# Editing an antibody against a transposase

The transposase surface covered by this antibody is built from short strands and the loops and helices around them. Aromatic and aliphatic side chains lie among acidic ones, so the binder meets both greasy patches and negative charge.

Target sequence: MTKLLTDDQREQLLANGRESTENPHFDPQPVVKLFTPDAGATWLLSELDSDETAFGLCDLGQGFPELGYVSLAELEGLRGKWGLPIERDLYFRADKPISAYAREARMAGRIVA

Starting antibody Fv: VH: QVQLQESGPGLVKPSETLSLTCTVSGSRENKLAVHWVRQPPGKGLEGLGVIFFDGNAYYNSALMSRVTISKDNSKSQVSLKMSSLTAADTAVYYCARLNGLLYSDVWGQGTTVTVSS VL: DIQMTQSPSSLSASLGDRVTISCSASQGVGISLNWYQQKPDGTVKLLIYYNTKLESGVPSRFSGSGSGTDYTLTISSLQPEDIATYYCQQNYNYDVTFGGGTKLEIK

Binder residues carry HC for heavy chain or LC for light chain, and those without a prefix belong to the target. Numbering is sequential along each chain. All structures and rankings here are computed predictions, and none has been measured.

In the starting model, HC CDR-H1 faces E47, D49 and Y69, while CDR-H2 covers F55, E66 and L67. CDR-H3 lies across W43, L60 and V70, and the light chain reaches F64, E74 and L78. Each mutant is compared with the parent sequence, meaning the best design so far.

## HC F52H, HC Y103F and LC Y92W

These aromatic swaps rank far lower than the parent sequence. Before the edits, HC F52 rests against E66, HC Y103 hydrogen-bonds to E74, and LC Y92 grazes Q62. Phenylalanine lacks the hydroxyl for the E74 bond, but the mutant has no reliable pose, so the cause stays open.

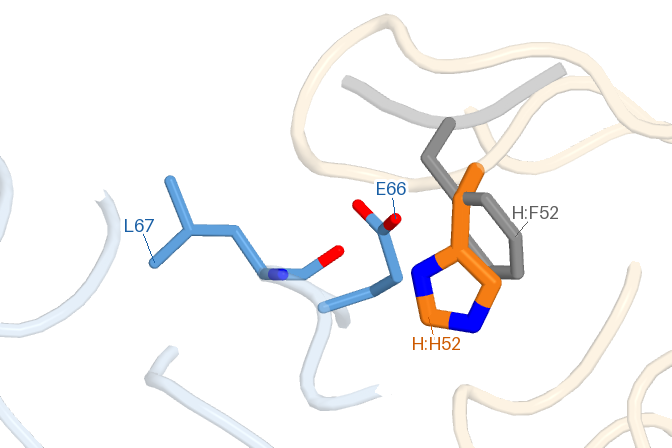
HC F52H is overlaid on the parent pose near E66 and L67, with the old side chain gray, the new one orange and target residues blue. Here and below, any dashes link polar atoms that lie close in one sampled model; some don't hold up in repeat predictions, and the text doesn't count them.

## HC N56D, HC L101K and LC Y50K

With an aspartate and two lysines added, the mutant ranks far lower. The model cannot place it with confidence, though the chemistry suggests reasons. HC N56D puts an acid where an amide hydrogen-bonds to E66. The lysines bring charge to hydrophobic contacts: HC L101 with W43, V70 and L78, and LC Y50 with L78.

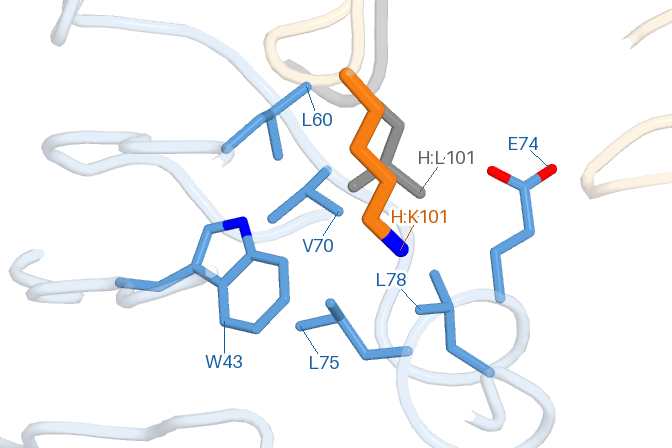
HC L101K is overlaid on the parent pose among W43, L60, V70, E74, L75 and L78.

## HC E29R and HC D54E

This pair ranks higher and is carried forward. HC E29 has no steady partner, whereas the arginine forms a salt bridge with D49 and lies against Y69. Its neighbor HC R28 gives up E47 and Y69.

In CDR-H2, HC D54 sits close to the like charge of E66, while the longer glutamate leans on L67 instead. Both edits plausibly suit an acidic surface, and their contributions cannot be separated.

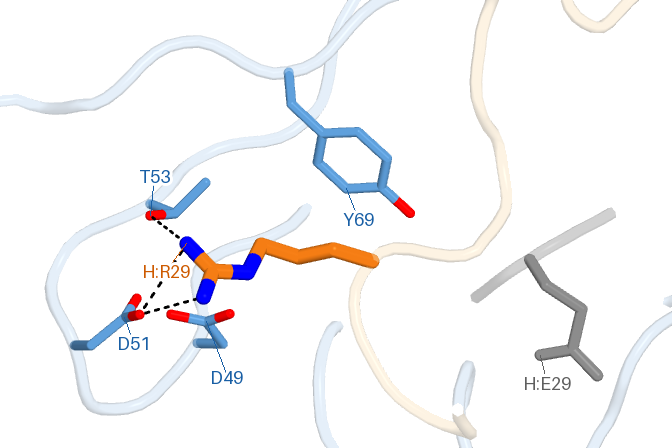
HC E29R appears with D49, D51, T53 and Y69, with the old binder overlaid on the new pose.

## HC N30D, HC F52L, LC Y92I and LC Y94L

Adding an acid and trading three rings for aliphatic chains ranks far lower. In the parent sequence, HC N30 brushes Y69, HC F52 meets E66 and LC Y92 meets Q62. LC Y94 touches F64 and E66 and hydrogen-bonds to the F64 backbone. Lost aromatic surface may matter, but no dependable pose is available to show it.

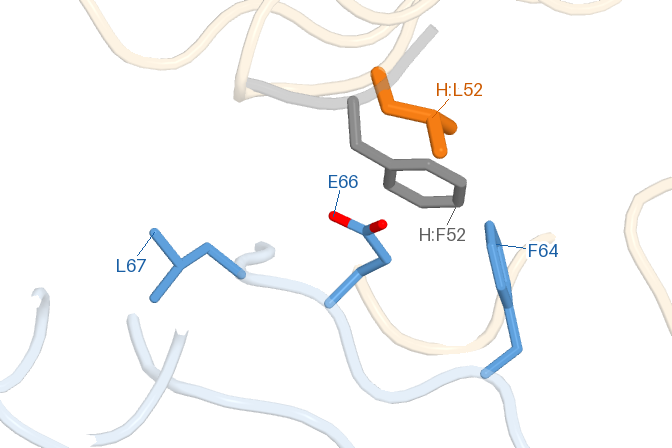
HC F52L is shown with F64, E66 and L67.

## HC F52M

Methionine at this CDR-H2 position ranks lower. It still lies against E66, but HC K31 loses its hydrogen bond to S20, its salt bridge with E47 and its contact with F55. The flexible chain may position the neighboring loops less well than a rigid ring does.

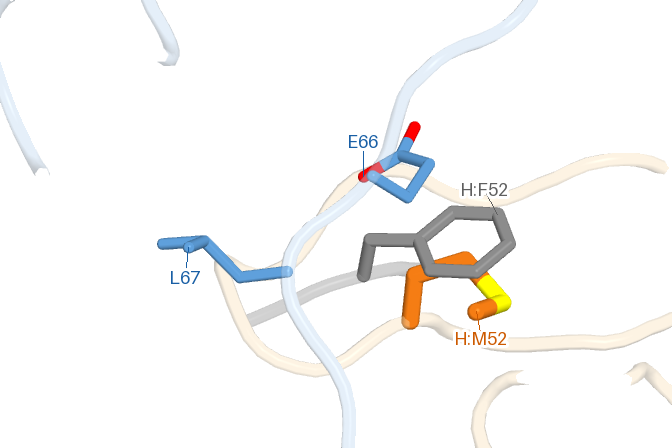
HC F52M is shown beside E66 and L67.

## HC F53L, HC N56S, LC Y49F and LC Y50T

Together, these smaller side chains rank far lower. HC L53 actually sits more closely against F55, L67 and G68, and LC F49 and LC T50 retain E74 and L78, respectively. However, HC N56 bonds to both E66 and R106 in the parent sequence, and serine keeps only R106. HC R29 also loses D49. Either loss could contribute.

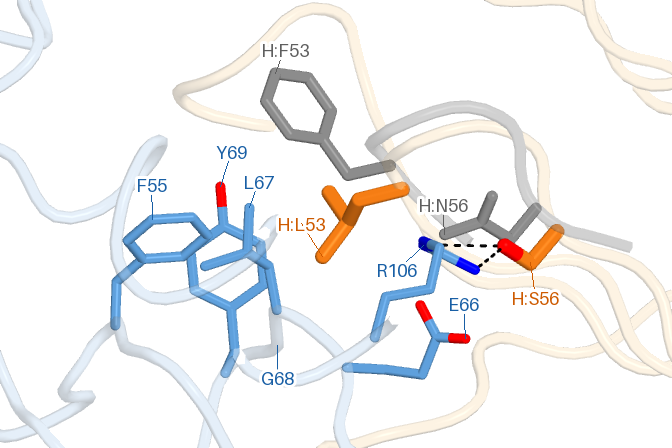
HC N56S and HC F53L appear with F55, E66, L67, G68, Y69 and R106.

## HC F52Y

With just one hydroxyl added, the mutant ranks far lower. The ring stays against E66, and HC F53 settles onto F55 and L67. Meanwhile HC N56 loses its bond to E66, HC Y58 leaves F64, and HC R29 parts from D49. Since methionine also ranks lower, this site seems to prefer the particular size and shape of phenylalanine.

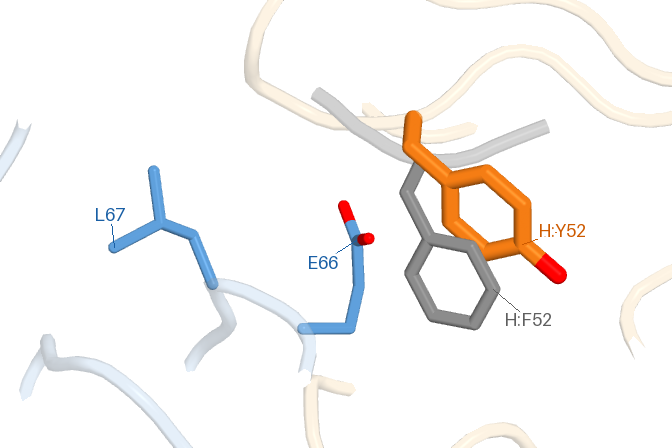
HC F52Y is drawn next to E66 and L67.

## HC N56G and LC Y94R

The glycine and arginine combination ranks lower. LC R94 keeps contact with F64 and gains a salt bridge to E66, though the tyrosine's bond to the F64 backbone disappears. HC G56 has no side chain to reach E66 or R106, and HC Y58 slips off F64. The new charge pair apparently does not make up for these losses.

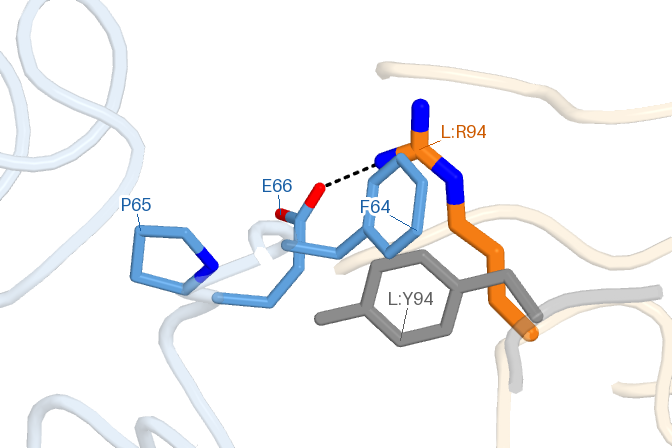
LC Y94R is shown with F64, P65 and E66.

## HC K31E, HC G100R and LC Y92A

This trio ranks far lower, and its pose is too uncertain to read. HC K31E reverses the charge that pairs with E47, and LC Y92A removes the ring that meets Q62. HC G100 makes a backbone-to-backbone hydrogen bond with Y69, a close approach that may leave no room for arginine.

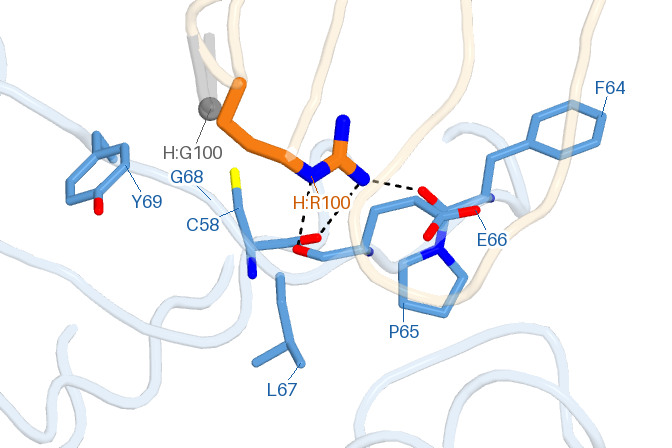
HC G100R is drawn with C58, F64, P65, E66, L67, G68 and Y69.

## HC F53R and HC Y103N

Replacing these rings with polar side chains ranks lower. HC R53 rests on F55, which the phenylalanine only grazes, but the shorter HC N103 scarcely reaches E74 and loses the tyrosine's hydrogen bond. HC R28 also takes up E47 and Y69 as HC R29 leaves D49 and Y69. The weakened E74 contact is one plausible cost.

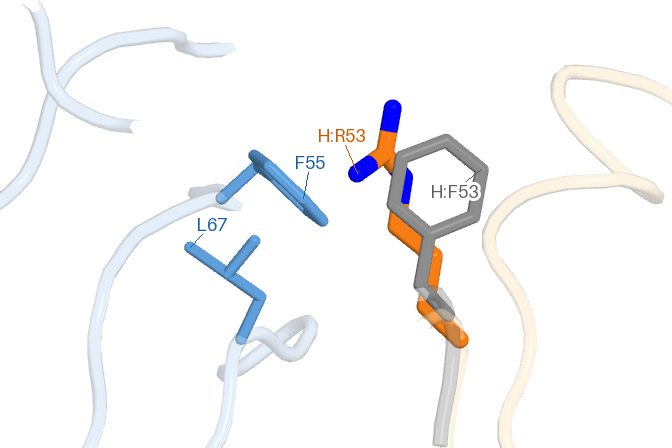
HC F53R appears beside F55 and L67.

## HC R28E, HC N56T, HC L101I and LC Y50S

The mutant carrying these four edits ranks far lower. HC E28 gains a hydrogen bond to S50 but faces D49 with like charge, where arginine forms a salt bridge. HC T56 keeps R106 and loses E66.

Isoleucine branches closer to the backbone than leucine, and HC I101 meets L60 instead of W43, V70, E74 and L78. LC S50 hardly reaches L78. With so much disturbed, no single edit can be blamed.

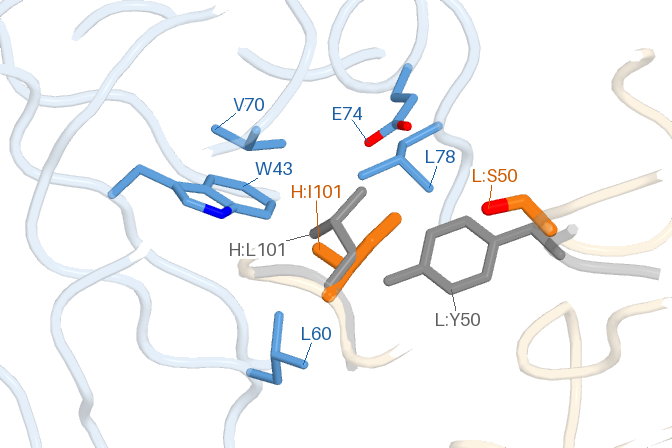
HC L101I and LC Y50S are shown with W43, L60, V70, E74 and L78.

## HC L102P and LC Y92S

Proline and serine together rank far lower. LC S92 still meets Q62, but HC P102 only skims L60, which leucine covers. Next door, HC L101 loses V70 and E74. Proline restricts the backbone and may reshape the tip of CDR-H3.

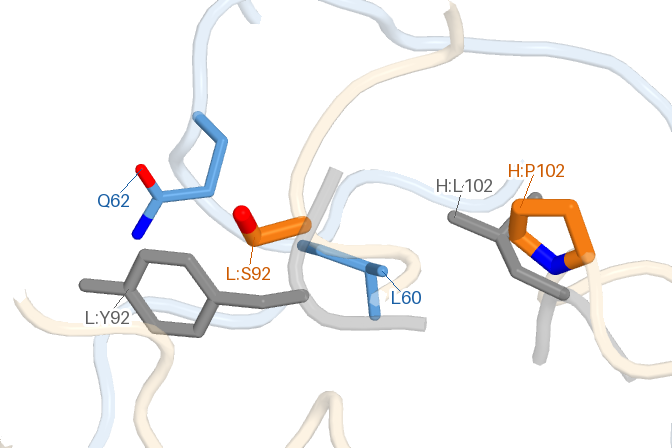
HC L102P and LC Y92S are drawn near L60 and Q62.

## LC E55K

This charge reversal in CDR-L2 ranks higher and joins the parent sequence. LC E55 has no steady contact, and in the starting model it lies near the like charge of E74. Lysine forms a salt bridge with E74, although HC L101 stops touching that residue. Because the edit stands alone, the gain belongs to it, most likely through charge pairing.

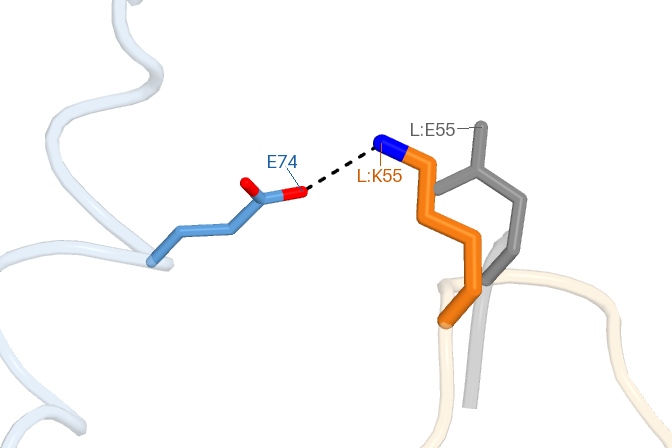
LC E55K is shown beside E74.

## HC L32D, HC G55D and LC N91T

These three edits rank higher, and all are kept. HC D32 lies against Y69, which leucine only brushes, while HC position 55 has no steady contact before or after. LC T91 gains a hydrogen bond to Q62 through its backbone, where LC N91 has no partner.

LC S32 now also bonds to Q62, and HC L102 reaches F64, although HC Y58 leaves it. A better fit along this target loop may explain the gain.

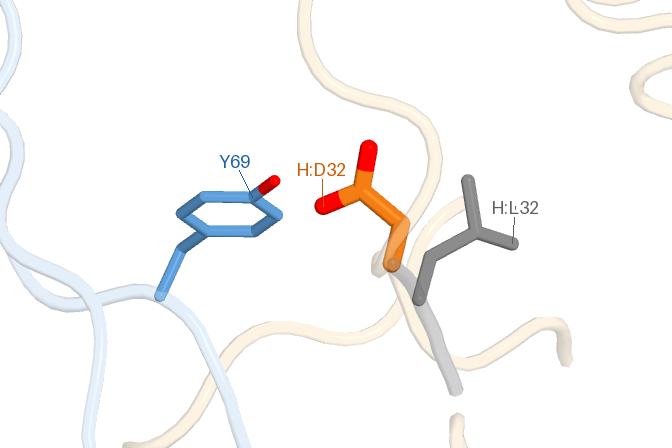
HC L32D appears next to Y69.

## HC N99T, LC I31L, LC K53Q and LC Y94A

This set ranks higher and becomes the parent sequence. LC A94 sits against F64, which the tyrosine by now only grazes, and HC Y58 returns to F64. LC Q53 stays on L78 but gives up lysine's bond to the G77 backbone. HC T99 keeps a light touch on Y69 and loses one on E74, while LC L31 newly brushes A39, R79 and G80. Closer packing around F64 may help, but the contacts explain little else.

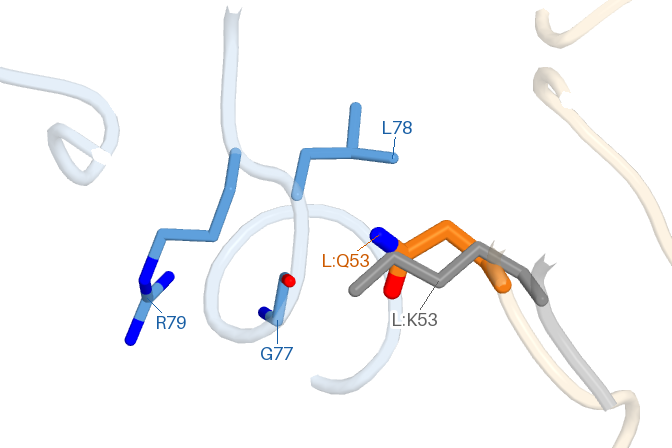
LC K53Q is shown with G77, L78 and R79.

## HC E54L, HC Y58P, LC S32D and LC K55T

Combined, these edits rank lower. HC L54 still meets L67, and LC D32 keeps the bond to Q62. HC P58, however, loses the tyrosine's contact with F64 and its hydrogen bonds to E66 and R106, while LC T55 loses the E74 salt bridge. These losses are the likelier causes.

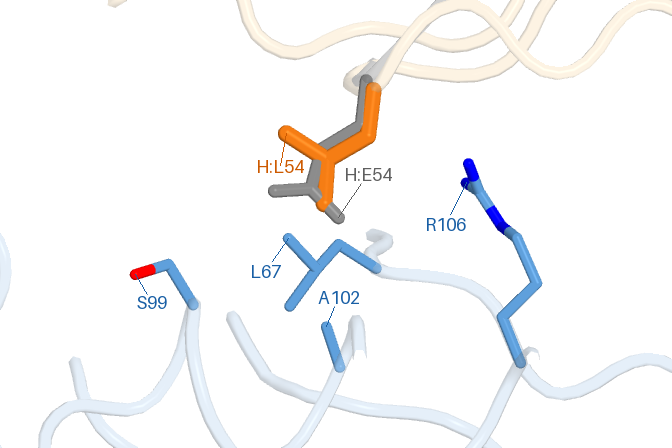
HC E54L is drawn with L67, S99, A102 and R106.

## The final design

The best design ranks far higher than the start and has a confidently predicted interface. It carries HC E29R, L32D, D54E, G55D and N99T, together with LC I31L, K53Q, E55K, N91T and Y94A.

Final sequence: VH: QVQLQESGPGLVKPSETLSLTCTVSGSRRNKDAVHWVRQPPGKGLEGLGVIFFEDNAYYNSALMSRVTISKDNSKSQVSLKMSSLTAADTAVYYCARLTGLLYSDVWGQGTTVTVSS VL: DIQMTQSPSSLSASLGDRVTISCSASQGVGLSLNWYQQKPDGTVKLLIYYNTQLKSGVPSRFSGSGSGTDYTLTISSLQPEDIATYYCQQTYNADVTFGGGTKLEIK

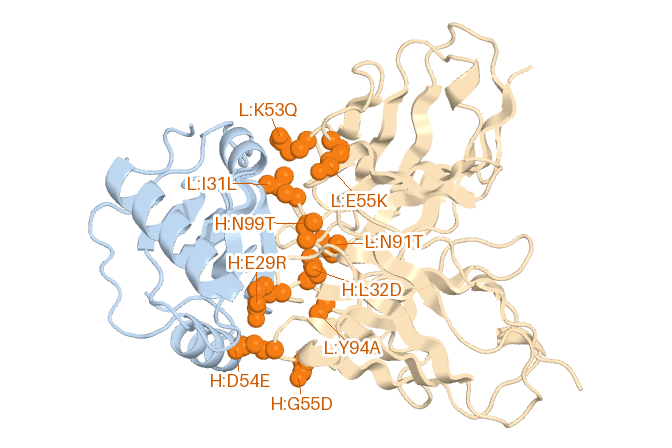
The final complex has the target in pale blue, the binder in pale orange and side chains that differ from the start as orange spheres.

## What this target wants

The predictions favor positive charge opposite the exposed acids: HC R28 at D49, HC K31 at E47 and LC K55 at E74, the last supported by a single edit. HC R29 ends up near S20, T21 and P24, so its earlier salt bridge appears dispensable.

At the center, the models favor HC G100 against the Y69 backbone, HC L101 on W43 and V70, and HC L102 on L60 and F64. LC Y50 covers L78, and a small side chain at LC position 94 can fit against F64.

Around E66, they prefer phenylalanine at HC position 52, with HC N56 and HC Y58 hydrogen-bonding to E66 and R106. HC Y103 supplies a hydroxyl for E74, and LC S32 and the LC T91 backbone engage Q62.

The clearest edits to avoid are methionine and tyrosine at HC position 52. Evidence from combined edits also argues against acids facing E47 or D49, replacing HC N56, and putting charge or proline into the tip of CDR-H3.